The target was the phage tail assembly protein from Enterobacterales.

Target sequence: MDMLEKTKVITLSKLLEDKTQKTAWEQIELREPVLLEVEQFYDKEAKASPLAAMRLLVSLVSGVPESVLGRMAFTDYQECEEYLLGFLTRKK

Starting binder sequence: PSEHTREAYRMYERSGRKLKAAIDEAIANGTLGDRAVRAKLASHAFFHESLERHVKRLIAEDLAAQQ

The two are predicted to dock like this:
Amino acid sequence: MDMLEKTKVITLSKLLEDKTQKTAWEQIELREPVLLEVEQFYDKEAKASPLAAMRLLVSLVSGVPESVLGRMAFTDYQECEEYLLGFLTRKK
Amino acid sequence: PSEHTREAYRMYERSGRKLKAAIDEAIANGTLGDRAVRAKLASHAFFHESLERHVKRLIAEDLAAQQ
Repeated sequence: MDMLEKTKVITLSKLLEDKTQKTAWEQIELREPVLLEVEQFYDKEAKASPLAAMRLLVSLVSGVPESVLGRMAFTDYQECEEYLLGFLTRKK
Repeated sequence: PSEHTREAYRMYERSGRKLKAAIDEAIANGTLGDRAVRAKLASHAFFHESLERHVKRLIAEDLAAQQ
């Protein structure tokens, strides 16, 4: 299947919590990024690192704070990464 | 191959060049032992590997679509 869903729900293998806002996530919902968010990804990749850039992009399209995402299981992060790479590599 | 696959391959190639450049810089500066440098190199390596898997998946999809 070469068409990506406009949203994707990732079920987390471990609960994420934001103790400051007293919120928790058992799943996160990702959406197709808009042009500005893709531009922010590439700018962050150039200025920091690819993983930092992808964490920013996940944060932008899910609404989960970047610091909270730093605690997610790496395999959960990779599922998010795979979904978003589909958009970054789409035909112009 | 599809244009989606070609673009993914270009991104994969670019990430490989960035990884090589980062390694070369660390060697030239004598900073391979620095924790922050190693973390940045690992970030580049992980992303490069993710793109490799993505490209392989897209190639497989292209081949399946030809059947």

All structures and outcomes here were computed predictions, and none was tested by experiment.

## Candidate 1: E7->P

Binder E7, in helix 1, rested against target T89. E7->P probably left the binder holding the target about as tightly in the model, and the starting design remained the baseline. Proline kept the T89 contact and also reached target K91, suggesting that the glutamate's charge had contributed little.

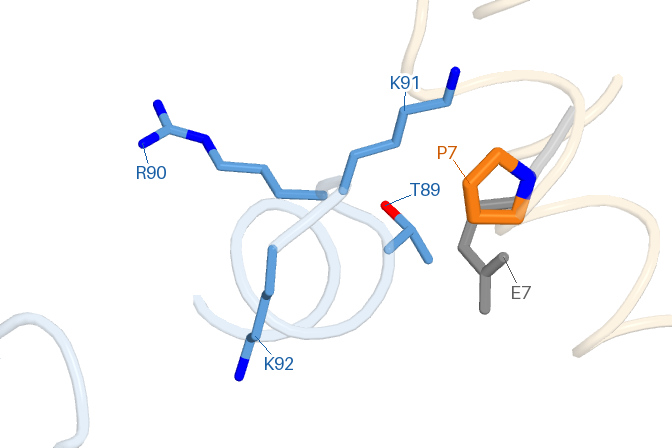
E7->P beside target T89, R90, K91 and K92, with the old side chain gray, the new one orange and target residues blue. Here and below, any dashes link polar atoms that lie close in one sampled model; the text counts only contacts that most of the models share.

## Candidate 2: R14->F and S50->R

Binder R14 in helix 1 grazed target Y42, while S50 in helix 2 hydrogen-bonded to target E81. For this variant, the interface was predicted to bind worse, and neither substitution was kept. No reliable bound arrangement emerged. Arginine might have crowded the site that serine filled, but the pair did not separate the two effects.

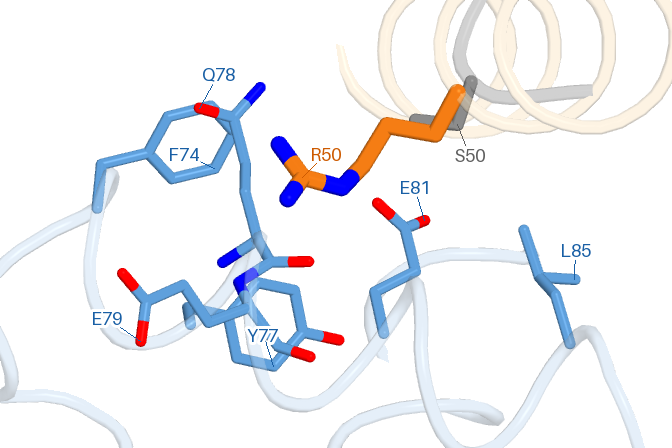
S50->R, overlaid on the baseline pose, near target Y77, Q78, E81 and L85.

## Candidate 3: A8->L and E61->R

Binder A8 in helix 1 sat against target T89, and E61 in helix 2 only brushed target M1 and D2. As far as predicted binding went, the pair was detrimental and was dropped. The model could not place the binder with confidence. Leucine may have been too large beside T89, although the charge reversal could also have mattered.

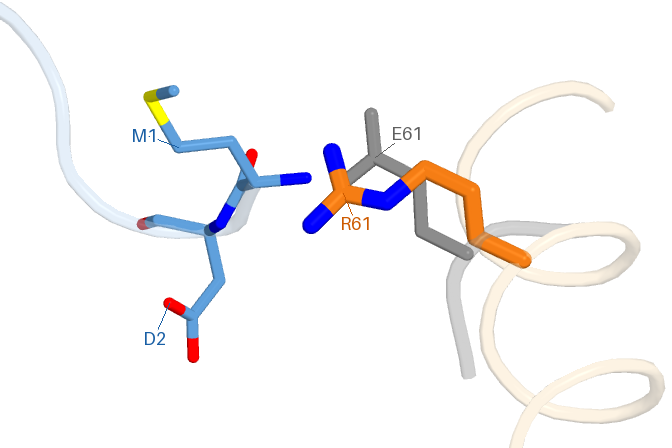
E61->R, overlaid on the baseline pose, near target M1 and D2.

## Candidate 4: F47->H and K56->R

In binder helix 2, F47 lay against target F41, P50 and L85, whereas K56 had no consistent partner. Note on F47->H with K56->R: predicted binding went down, so the baseline stood. The binder's placement became uncertain. F47->H was the likelier cause, since it put a polar ring on a hydrophobic patch, but this candidate did not isolate it.

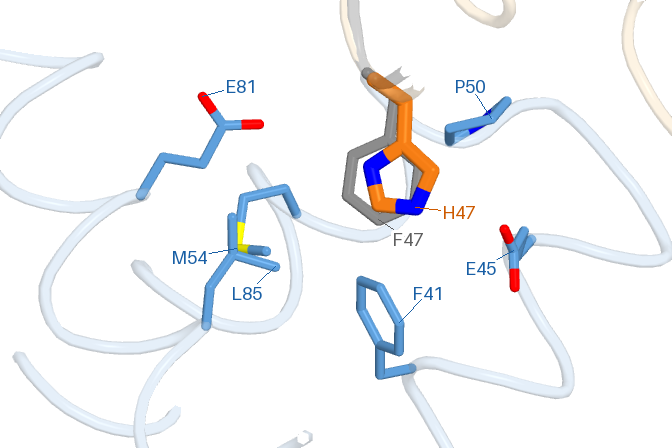
F47->H among target F41, P50, M54 and L85.

## Candidate 5: A8->I

Binder A8, whose methyl group met target T89, was now changed alone. Variant A8->I gave a predicted affinity loss and was set aside. There was no dependable pose from which to read contacts. A bulky, branched side chain probably kept helix 1 from approaching T89, which would also fit the earlier leucine result.

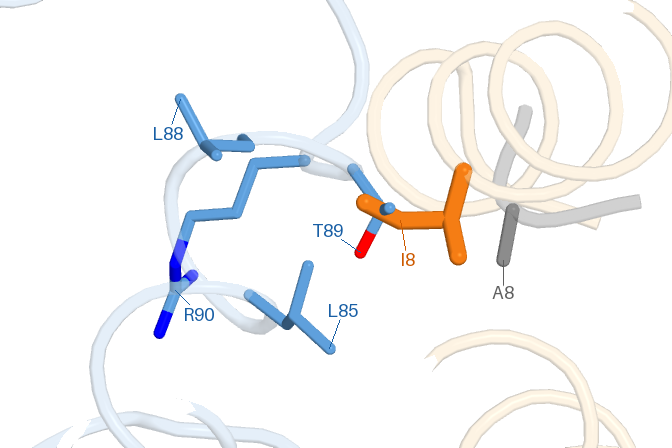
A8->I, overlaid on the baseline pose, near target L85, L88, T89 and R90.

## Candidate 6: F47->H

This candidate replaced only binder F47, the ring touching target F41, P50 and L85. According to the prediction, F47->H probably left the binder attached less tightly, and phenylalanine stayed. Again no trustworthy complex formed, so K56->R was not needed for a loss. Histidine was presumably too small and polar to cover this greasy surface.

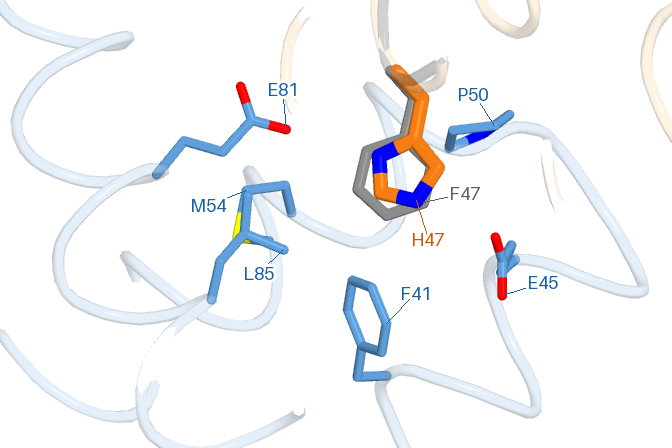
F47->H with target F41, E45, P50, E81 and L85.

## Candidate 7: E7->N

Binder E7, lying against target T89, became a shorter, neutral amide. For the E7->N variant, the interface was predicted to bind far better, and it became the baseline. N7 hydrogen-bonded to the backbone of target R90 and touched K92. Further along helix 1, binder R14 gained a salt bridge to target E45. The compact residue may have let the helix and the target's tail settle together, so the gain need not have come from the new hydrogen bond itself.

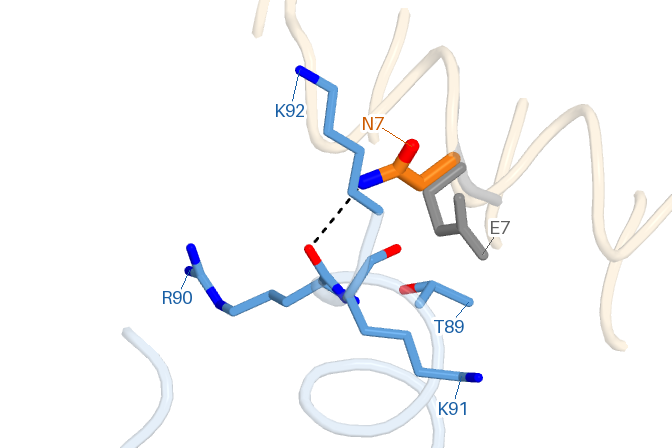
E7->N beside target T89, R90, K91 and K92.

## Candidate 8: F46->L

Binder F46 in helix 2 contacted target L51, F74, Y77 and Q78. In terms of modelled binding, F46->L was beneficial, and it joined N7 in the baseline. Leucine retained only target L51 and F74, so a wider contact surface did not explain the gain. Perhaps the smaller hydrophobic side chain fitted with less strain than the rigid ring.

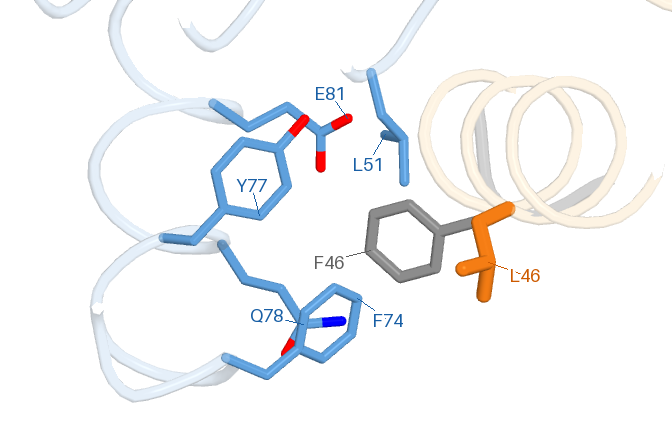
F46->L among target L51, F74, Y77 and Q78.

## Candidate 9: K40->E

Binder K40 skimmed target A48 and S49 at the edge of the interface. Note on K40->E: computed binding went down, and lysine was retained. Glutamate made only a faint contact with A48, a change too small to explain the result. An added negative charge may have been unwelcome near a target face carrying several glutamates.

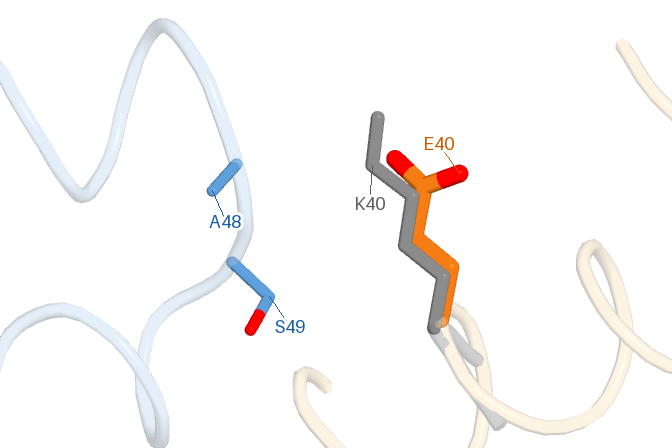
K40->E near target A48 and S49.

## Candidate 10: N7->T

In the baseline, binder N7 hydrogen-bonded to the backbone of target R90 and leaned on K91. Variant N7->T showed a loss of predicted affinity and was not carried forward. Threonine touched target T89 instead, the backbone bond disappeared, and binder M11 lost contact with target Y42. Branching so close to the backbone may have shifted how helix 1 sat.

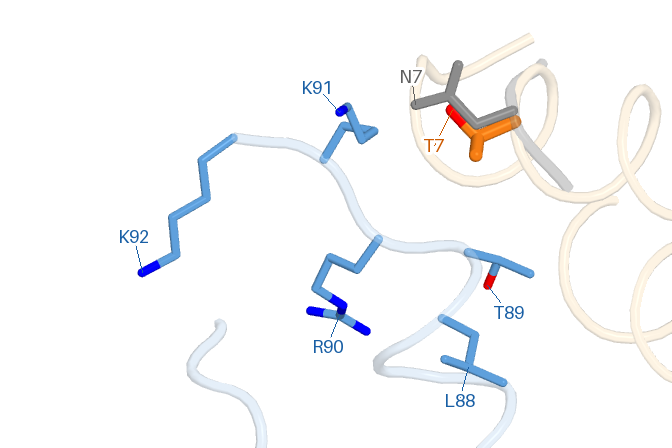
N7->T beside target L88, T89, R90 and K91.

## Candidate 11: S50->R

Binder S50, the hydrogen-bond partner of target E81, was substituted on its own. S50->R probably left the binder gripping the target far less tightly in the model, so serine stayed. No credible docking remained. Although arginine could in principle pair with glutamate, this closely packed site seemed to have room only for a short side chain.

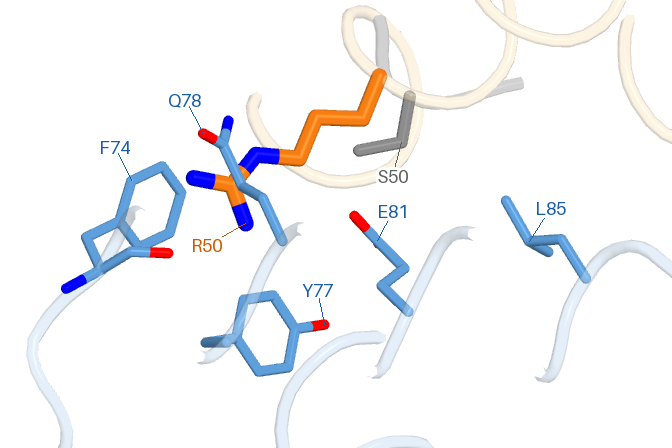
S50->R, overlaid on the baseline pose, among target F74, Y77, Q78, E81 and L85.

## Candidate 12: R57->L

Binder R57 in helix 2 lay along target E82 and formed a salt bridge with it. For the R57->L variant, the interface was expected to bind about the same, and the baseline was unchanged. Leucine scarcely reached E82, while binder H54 picked up packing against it. Either the salt bridge was worth little or the new packing offset its loss.

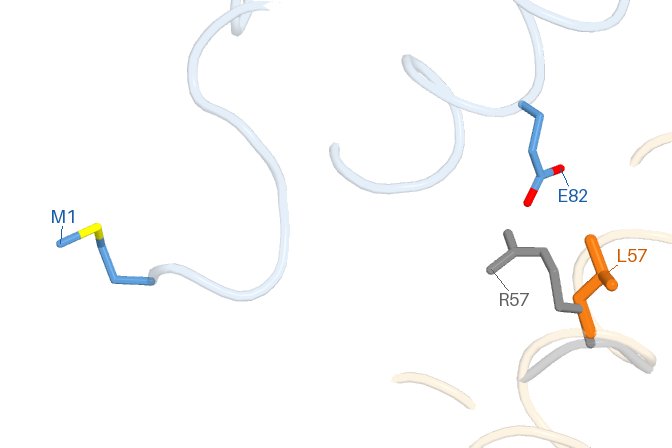
R57->L near target M1 and E82.

## Candidate 13: H54->F and R57->K

Binder H54 in helix 2 hydrogen-bonded to target E82 and T89 and touched L85 and T89, while binder R57 paired with E82. As far as predicted binding went, the two substitutions were beneficial, and both entered the baseline.

F54 gave up the hydrogen bonds but spread across target E82, L85, G86 and T89, and K57 preserved the salt bridge. Binder N7 gained a bond to the backbone of target T89 and lost its packing against K91, while binder F47 lost target F41. Broader nonpolar coverage by F54 was a plausible explanation, but neither substitution was tried alone.

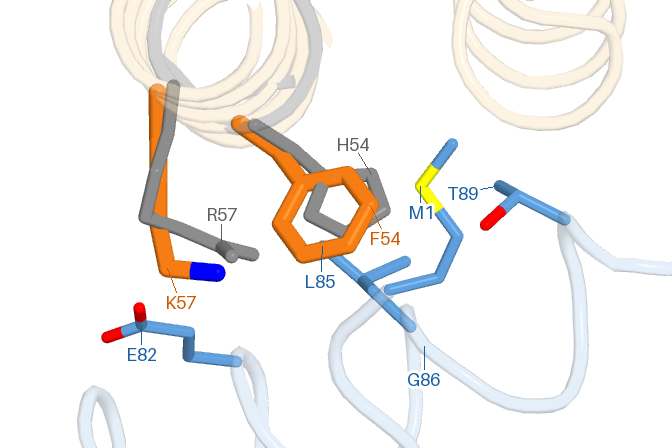
H54->F and R57->K beside target E82, L85, G86 and T89.

## Candidate 14: N7->G

Binder N7 now hydrogen-bonded to the backbone of target T89 and K91. Note on N7->G: predicted binding stayed roughly level, and the baseline kept asparagine. Glycine made only glancing contact with target T89 and K92, so the amide's bonds appeared dispensable in this background. Leaving the target's tail unobstructed may have mattered more, something glutamate, proline and threonine perhaps did less well.

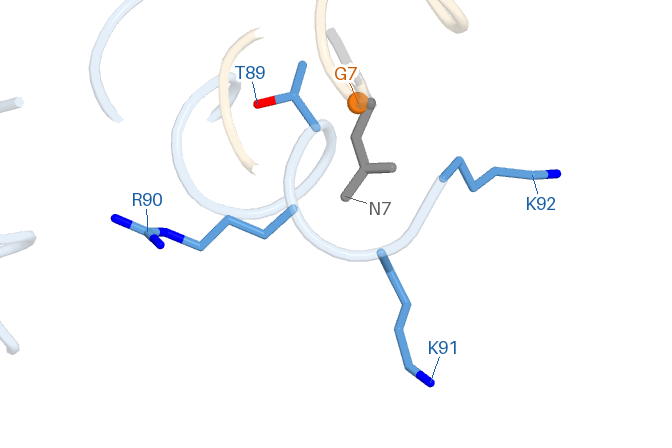
N7->G beside target T89, R90, K91 and K92.

## Candidate 15: L51->K

Binder L51 in helix 2 nestled against target L85. Variant L51->K brought a large predicted affinity loss and was discarded. The model no longer settled on a bound position. Lysine likely disrupted the leucine pairing and placed a charge where it would be costly to bury.

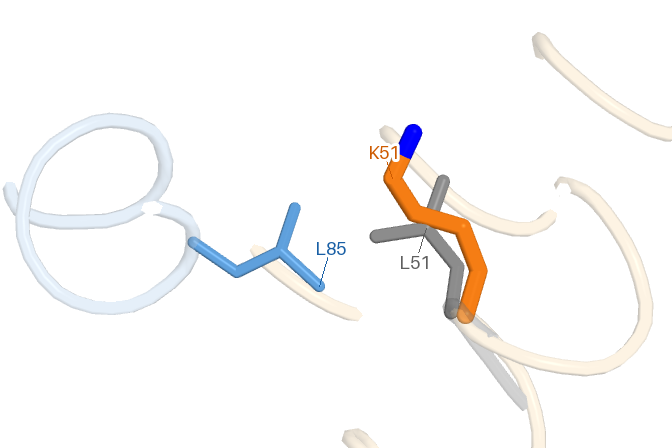
Binder L51->K next to target L85.

## Candidate 16: H4->Q

Binder H4 in helix 1 hydrogen-bonded to target T89 and rested against T89 and R90. H4->Q probably left modelled binding about as tight, and histidine was kept. Glutamine preserved both T89 interactions and added a bond to the backbone of target G86, but no longer packed against R90. Binder M11 also lost its T89 contact. These small changes may have cancelled out.

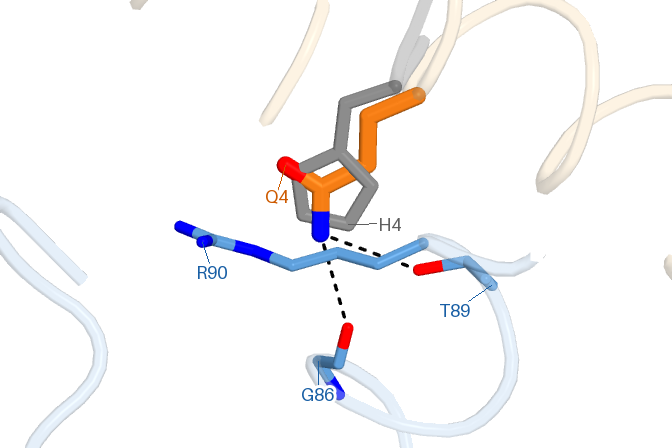
H4->Q near target G86, T89 and R90.

## Final design and what the predictions favored

The best design carried E7->N, F46->L, H54->F and R57->K. It was predicted to bind far better than the start, with a confidently modelled interface.

Final binder sequence: PSEHTRNAYRMYERSGRKLKAAIDEAIANGTLGDRAVRAKLASHALFHESLERFVKKLIAEDLAAQQ

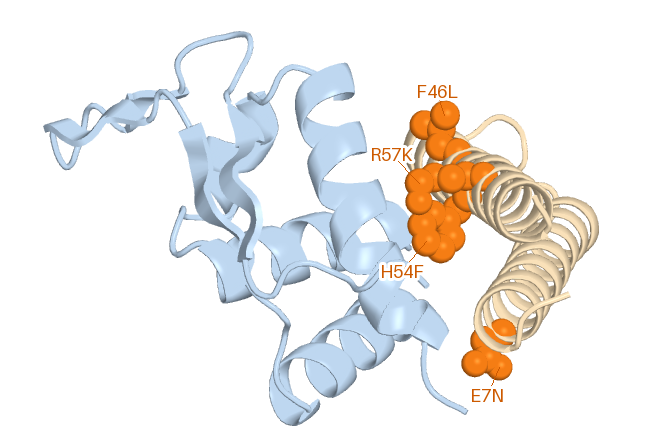
The final complex, with the target pale blue, the binder pale orange and side chains that differ from the start as orange spheres.

The predictions favored a hydrophobic center on binder helix 2, with F47 against target P50 and L85, and binder L51 against target L85. Beside it, leucine suited position 46 better than phenylalanine, meeting target L51. F54, favored together with K57, covered the target helix from E82 to T89. Close approaches appeared to need small binder residues: alanine at 8 against target T89, and serine at 50 bonded to target E81.

On helix 1, position 7 did best with asparagine or glycine, and position 4 accepted histidine or glutamine as a hydrogen-bond partner for target T89. Binder M11 and R14 contacted target Y42, with R14 also pairing with E45, though neither was varied alone. The salt bridge from binder position 57 seemed optional.

The predictions argued against a polar ring at binder position 47, a charge at 51, bulk at 8 or 50, glutamate at 40, and glutamate, proline or threonine at 7.